Student: The target is the GxxExxY protein from the Patescibacteria group: MDKQIKDLIKTIKECSKAILDELGPGWKEDIFQNAMEVALRDKGIMYETQRTLPISFSGHVIGEVYPDLVVWLKNDGKKIGLVVELKAEPGIKEEFTVQAKRYIKELKKQVRGGESIYPKALLINFIREQNSVKLKEGFEDLGGVQVLEVSA

The starting minibinder is: RPLTARERLLRFYRRVSRRSPRLRREFRRFLRRFLRRNRGRRYIGYGDARPLYRAIARYGGQDEALRFYDILRDYAFQ

The predicted pose of the binder on its target:
Amino acid sequence: MDKQIKDLIKTIKECSKAILDELGPGWKEDIFQNAMEVALRDKGIMYETQRTLPISFSGHVIGEVYPDLVVWLKNDGKKIGLVVELKAEPGIKEEFTVQAKRYIKELKKQVRGGESIYPKALLINFIREQNSVKLKEGFEDLGGVQVLEVSA
Amino acid sequence: RPLTARERLLRFYRRVSRRSPRLRREFRRFLRRFLRRNRGRRYIGYGDARPLYRAIARYGGQDEALRFYDILRDYAFQ
Repeated sequence: MDKQIKDLIKTIKECSKAILDELGPGWKEDIFQNAMEVALRDKGIMYETQRTLPISFSGHVIGEVYPDLVVWLKNDGKKIGLVVELKAEPGIKEEFTVQAKRYIKELKKQVRGGESIYPKALLINFIREQNSVKLKEGFEDLGGVQVLEVSA
Repeated sequence: RPLTARERLLRFYRRVSRRSPRLRREFRRFLRRFLRRNRGRRYIGYGDARPLYRAIARYGGQDEALRFYDILRDYAFQ
């Protein structure tokens, strides 16, 4: 399972680079997400989008959040979900990592027997030209695509 | 023998339908589209299901609404 999830992460990284190479930079996030979904479908990779994660305080639902993409790996009746967040920003912001960690924690509350959530999220930024305060290091750069594995 | 994902979805639909005639019509329209679009596709977007998710949560609680999503995913991933 660990080798399979690492191979999946490698495949997703390769997909992101191929998407950038074909489309070029500057598109809105939803364009890049639609392209990633096509790439995943072409490879027969199981995924889900926009699942509602209710947020509770003192027993009351006070809001909802929606991870962009959860990619599922199934083997031998067991399933591992990988949170994948796509951005089209000038750089990766620290708030994106906080959001990704939150998604892992909330998804873990919903898993059934035989399901688990991988303890790292994949945060992929299709770099967009603009000025902002950005994370300067800790990410892998694939030439216009930044990838950061975020531990929960 | 264990129920298929389709059988679990139809049973869920019937249970919800008995509780709320209003949800019955909404659920039936959703099911027609969903079953047509999602058999064996290996992916699911929950956006189209969100209004029905919220309605189920209101009348049957959050756990029932999350179970609805799980059954939809099981159907799509079969």

Tutor: The structures and binding effects here are all computed, and none has been tested experimentally.

Student: The binder's D74 forms a salt bridge with target R112. How does D74E affect the predicted favourability of binding?

Tutor: It goes down sharply. E74 makes no stable contact with the target. The charge is unchanged, so the bridge probably depends on aspartate's shorter reach. The starting design remains the incumbent, our best so far.

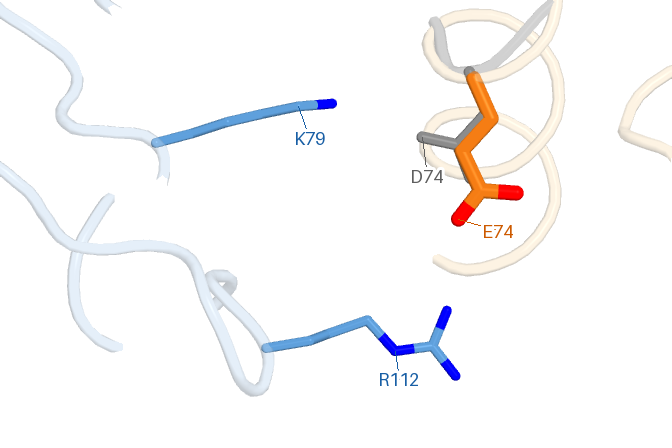
Binder mutation D74E near target K79 and R112, with the old side chain gray, the new one orange and target residues blue. Only one of the repeated predictions is pictured each time, with dashes for its possible hydrogen bonds; some don't hold up in repeat predictions, and the text doesn't count them.

Student: Consider R50F with F77L. Binder R50 hydrogen-bonds to target T52 and the Q50 backbone and rests against Y66, while binder F77 packs against target M46, Y47 and W72. Does the pair raise, lower or preserve binding?

Tutor: It lowers predicted binding greatly, and no reliable complex emerges. Phenylalanine cannot replace arginine's hydrogen bonds, and leucine offers less surface than a ring. Either could be responsible.

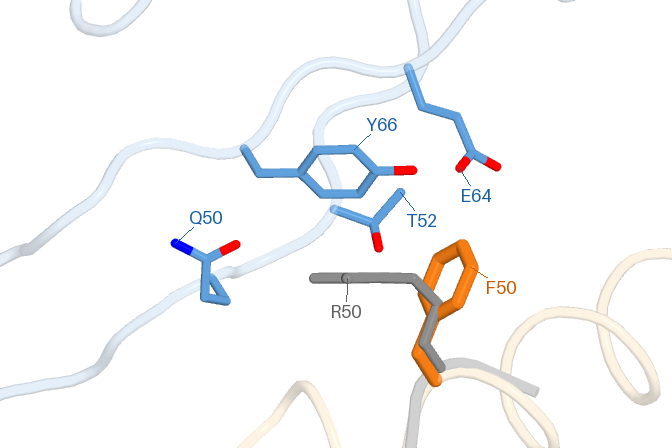
R50F overlaid on the earlier pose, with target Q50, T52, E64 and Y66.

Student: Binder I44 pairs its backbone with target Y47 and T49 and packs against E48. If we introduce I44T, should we expect improvement?

Tutor: No, expect a steep decline. T44 only grazes target R41, and binder R42 loses its hold on target G44, M46 and Y47. Isoleucine's larger, nonpolar side chain may keep the paired strands aligned.

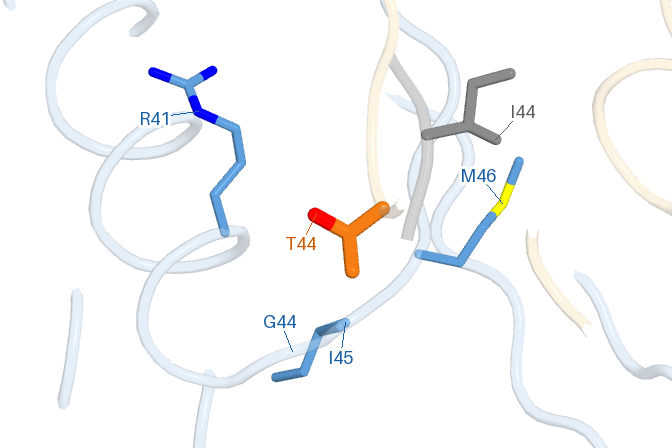
I44T with the old binder overlaid on the new pose, beside target R41, G44, I45 and M46.

Student: Binder Y69 lies against target R51 and T52 and hydrogen-bonds to T52. What does Y69N do to the favourability of binding?

Tutor: It goes up in the prediction. N69 still touches R51 and now hydrogen-bonds to the T52 backbone. A compact polar residue may fit this loop more easily than a bulky ring. This variant becomes the incumbent, so Y69N carries forward.

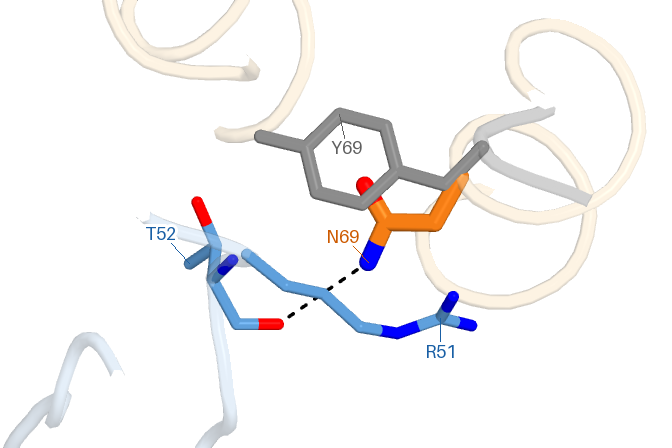
Y69N beside target R51 and T52.

Student: Consider Y46H with Q62E. Binder Y46 hydrogen-bonds to target E48 and R51, packs against both and Q50, and pairs its backbone with T49. Binder Q62 touches target P54 and V61. What happens to binding?

Tutor: The pair is predicted to lower it. H46 keeps everything but the R51 hydrogen bond, and E62 keeps its packing. However, binder N69 loses its contacts and binder R73 loses its salt bridge to target E48. This variant cannot separate the mutations' effects.

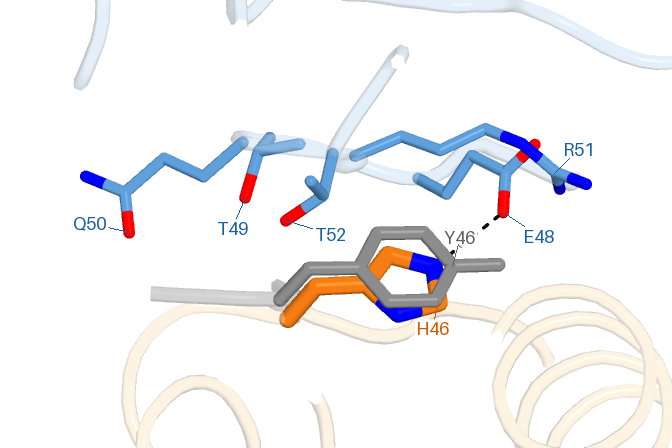
Y46H beside target E48, T49, Q50, R51 and T52.

Student: Should we expect improvement from Q62E alone, at that same contact with target P54 and V61?

Tutor: No, expect a decline. E62 touches the same residues, so the contacts don't explain it, though a charge beside nonpolar groups may be costly. Q62E could therefore account for the previous decline.

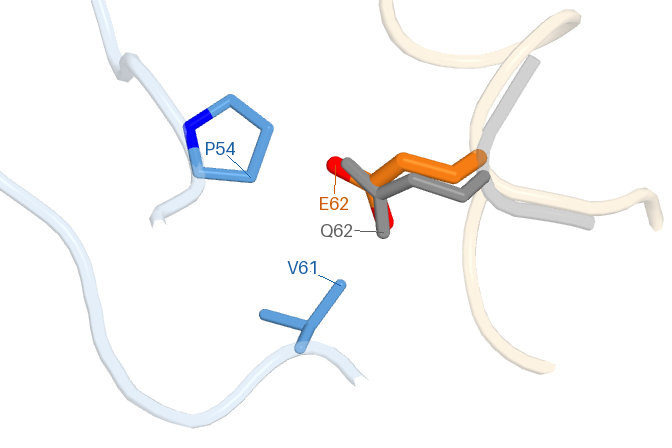
Q62E beside target P54 and V61.

Student: How does Y46R, replacing the ring that lies against target E48, Q50 and R51, affect binding?

Tutor: Predicted binding falls a long way. The binder shifts, R46 merely brushes target T49, and binder R42 and I44 lose backbone hydrogen bonds. Arginine might seem a good partner for target E48, but it is flexible and may be repelled by target R51.

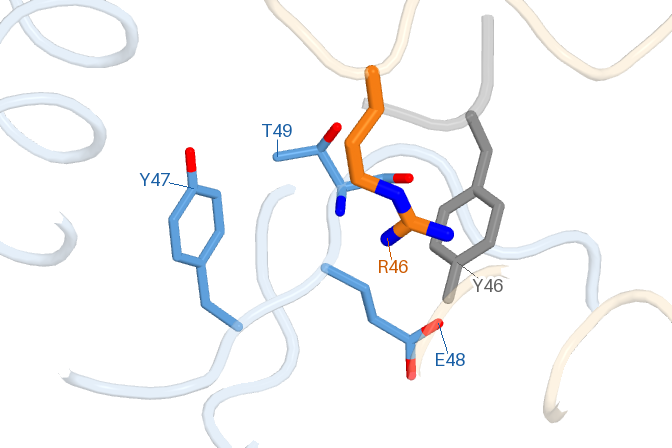
Y46R with the old binder overlaid on the new pose, beside target Y47, E48 and T49.

Student: Consider N69S with F77M. Binder N69 contacts target R51 and the T52 backbone, and binder F77 sits against target M46, Y47 and W72. Do they raise, lower or preserve binding?

Tutor: They lower it greatly in the prediction, leaving no trustworthy pose. Serine may be too short to reach, or methionine may be a poor substitute for a flat ring.

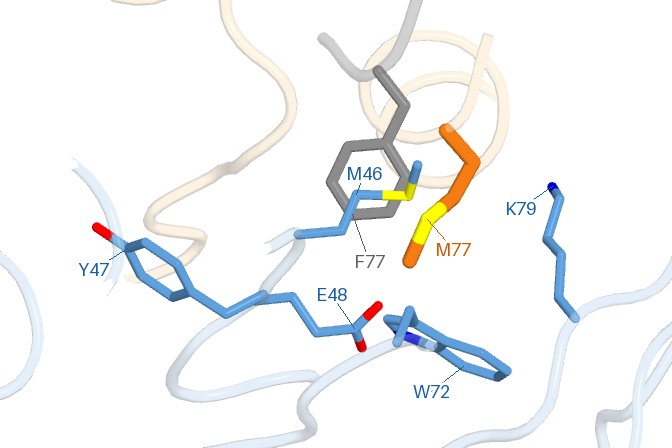
F77M with target M46, Y47, E48, W72 and K79.

Student: Y46F removes the hydroxyl from the tyrosine that hydrogen-bonds to target E48 and R51. Should we expect improvement?

Tutor: No, expect no meaningful change. F46 loses those hydrogen bonds but keeps its packing against target E48, Q50 and R51 and its backbone pairing with T49. The ring appears to matter more than the hydroxyl. The incumbent keeps Y46.

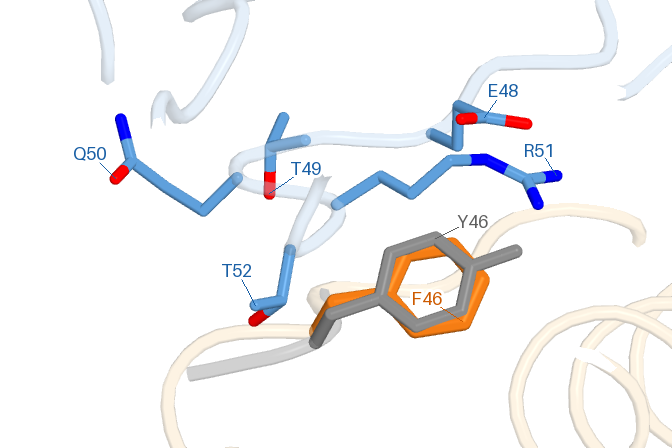
Y46F beside target E48, T49, Q50, R51 and T52.

Student: Binder R50 contacts target Q50, T52 and Y66, and binder D74 bridges to target R112. How is binding affected by R50Y with D74E?

Tutor: Its predicted favourability drops sharply, with no dependable pose. D74E was already damaging alone, so this says little about tyrosine at position 50.

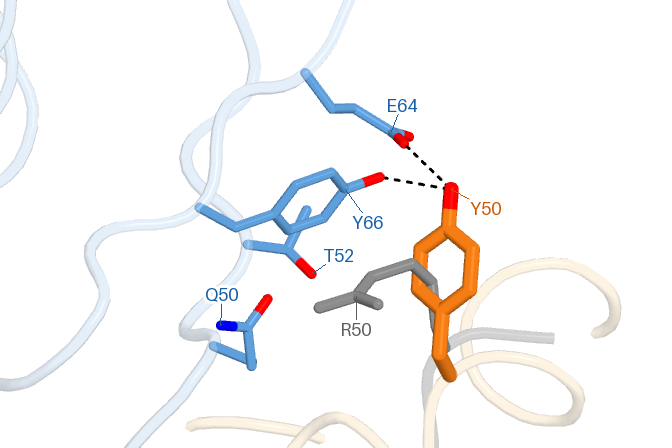
R50Y with target Q50, T52, E64 and Y66.

Student: Consider Y43I with D74R. Binder Y43 packs against target R41 and Y47, and D74 is the partner of target R112. Which way does binding move?

Tutor: Far down, in the prediction, and the binder's placement becomes uncertain. R74 would put a positive charge near target R112, while I43 gives up an aromatic surface. Both are plausible causes.

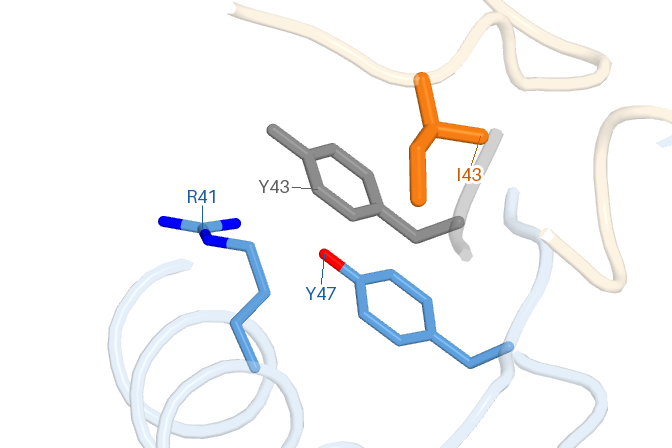
Y43I overlaid on the earlier pose, with target R41 and Y47.

Student: Binder R42 hydrogen-bonds to the target G44 backbone, packs against M46 and pairs its backbone with Y47. Binder D70 forms salt bridges with target R51 and R112. Should we expect improvement from R42E with D70K?

Tutor: No, expect a large decline. E42 keeps only the backbone pairing, K70 finds no lasting partner, and binder R50 loses its original hydrogen bonds. Glutamate cannot donate a hydrogen bond as arginine does, and lysine is probably unwelcome beside the target's arginines.

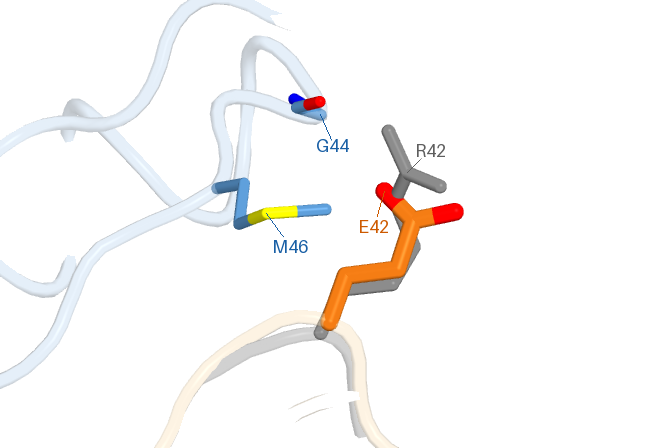
R42E beside target G44 and M46.

Student: What about Y46W with D70N, changing the ring against target E48, Q50 and R51 and the acid that bridges to target R51 and R112?

Tutor: Predicted favourability goes down sharply. W46 retains the packing and the E48 hydrogen bond, but not the one to R51. N70 touches R112 without any salt bridge, and binder N69 loses its contacts. The missing charge is a likely cause, though tryptophan's bulk may contribute.

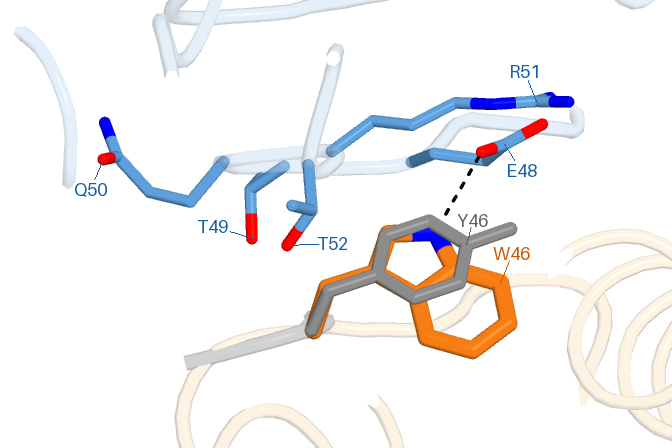
Y46W beside target E48, T49, Q50, R51 and T52.

Student: Consider R50Y with F77Y. Binder R50 hydrogen-bonds to target Q50 and T52, and binder F77 packs against target M46, Y47 and W72. Is binding raised, lowered or preserved?

Tutor: It is predicted to be much lower, with no credible pose. Tyrosine may not reproduce arginine's hydrogen bonds, and an added hydroxyl may not suit the largely nonpolar patch around binder position 77.

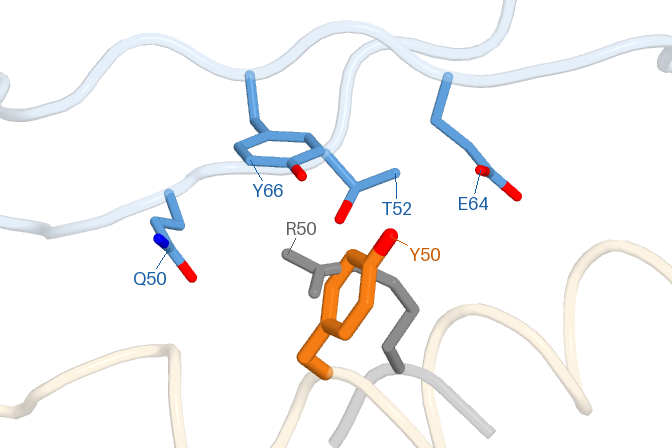
R50Y with target Q50, T52, E64 and Y66.

Student: If we introduce D74Q at the salt bridge with target R112, should we expect improvement?

Tutor: No, expect a large decline. Q74 has no persistent target contact. Glutamine is both neutral and longer than aspartate, so it probably misses on charge and geometry alike.

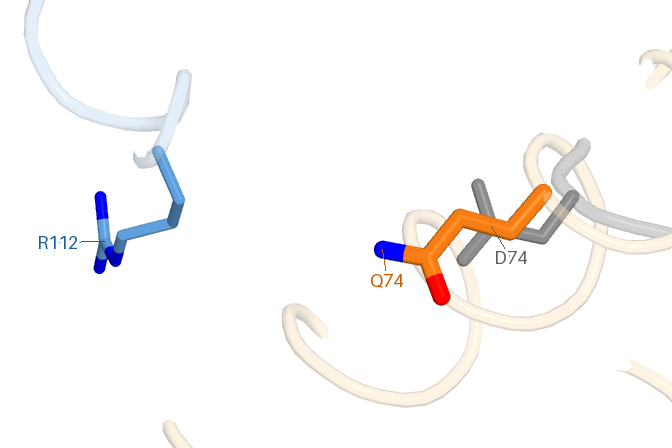
D74Q near target R112.

Student: Binder D74 still pairs with target R112 now that the incumbent carries Y69N. How does D74E affect binding in this background?

Tutor: It again goes far down in the prediction, and E74 again fails to hold the target. The repeat supports the idea that length matters here even when charge is conserved.

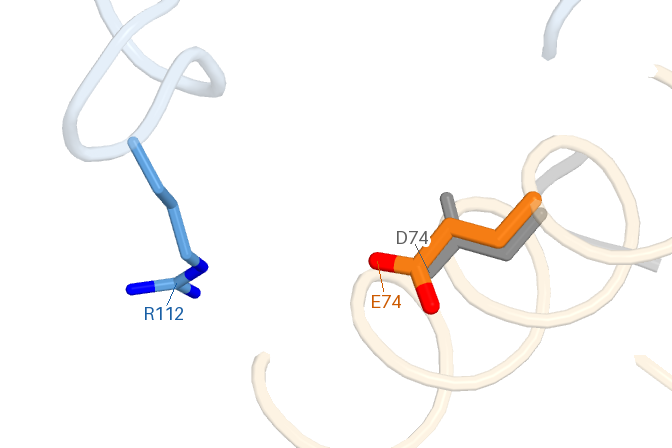
D74E near target R112.

Student: Consider L52V with L66T. Binder L52 has no regular target contact, while binder L66 packs against target P54 and Q110. Do they raise, lower or preserve binding?

Tutor: They raise predicted binding. V52 still makes no steady contact, and T66 touches only Q110. Binder N69 loses its contacts, and binder Q62 no longer touches target V61. These losses don't explain the gain, and neither mutation can be credited alone. Both join Y69N in the new incumbent.

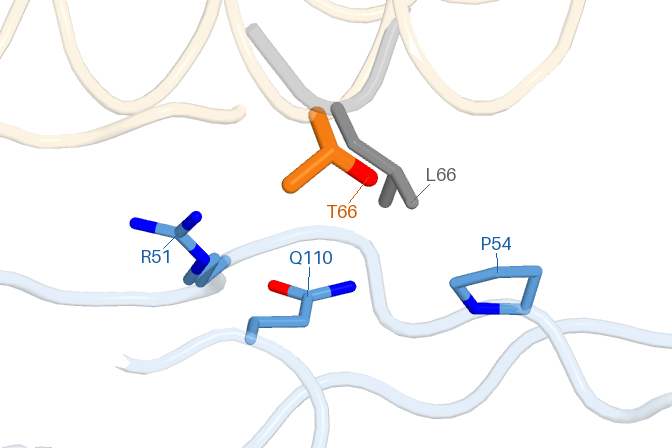
L66T with target R51, P54 and Q110.

Student: Binder R42 holds target G44, M46 and Y47, and binder Y46 lies along target E48 through R51. Should we expect improvement from R42G with Y46H?

Tutor: No, expect a steep decline. G42 keeps only its backbone pairing with Y47, H46 lacks the R51 hydrogen bond, and binder R73 loses its bridge to target E48. Glycine may loosen this end of the strand pairing, but histidine could share the blame.

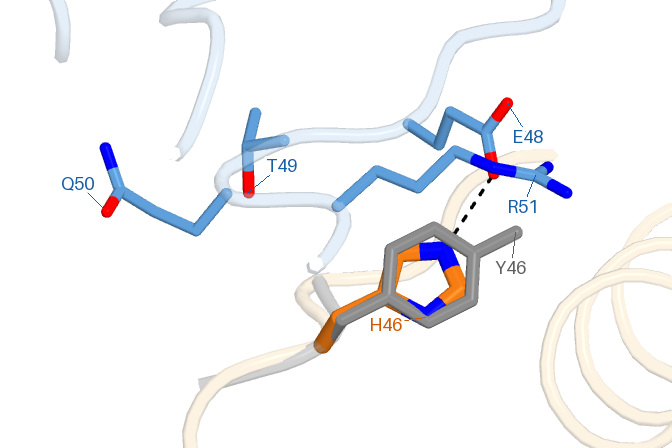
Y46H beside target E48, T49, Q50 and R51.

Student: How is binding affected by R50F with F77I, replacing the arginine against target Q50, T52 and Y66 and the ring against target M46, Y47 and W72?

Tutor: Predicted favourability falls greatly, and no convincing pose remains. Lost hydrogen bonds or poorer packing by the branched isoleucine could each explain it.

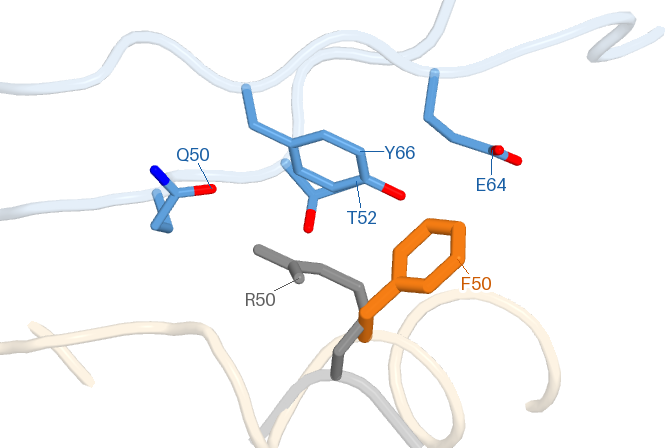
R50F with target Q50, T52, E64 and Y66.

Student: Which design is best overall?

Tutor: The one carrying L52V, L66T and Y69N, which has a confidently modelled interface and is predicted to bind better than the start: RPLTARERLLRFYRRVSRRSPRLRREFRRFLRRFLRRNRGRRYIGYGDARPVYRAIARYGGQDEATRFNDILRDYAFQ

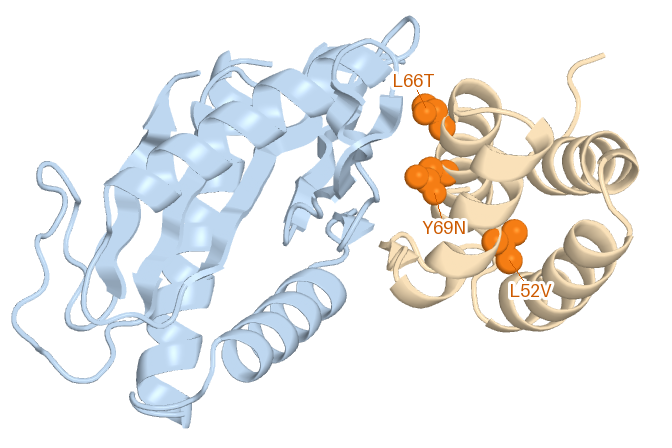
The final complex, with the target pale blue, the binder pale orange and side chains that differ from the start as orange spheres.

Student: What does this target want from a binder?

Tutor: The predictions favor a binder strand paired with target Y47 and T49, supported by isoleucine at binder position 44 and tyrosine or phenylalanine at 46. They also favor acids facing target R51 and R112: binder D70 and, most clearly, the short D74.

Binder R42, Y43, R50 and F77 look worth keeping, R50 for its hydrogen bonds, R42 for those and packing, and the rings for their broad surfaces. Like D70, though, they change only in paired mutations, so their individual importance is uncertain. Binder R54 and R73 form salt bridges with target glutamates but are never varied.

The predicted gains come from smaller side chains: asparagine at binder position 69, and valine at 52 together with threonine at 66. The predictions argue against lengthening D74, removing or reversing the acidic charges facing the target's arginines, and placing threonine at binder position 44, arginine at 46 or glutamate at 62.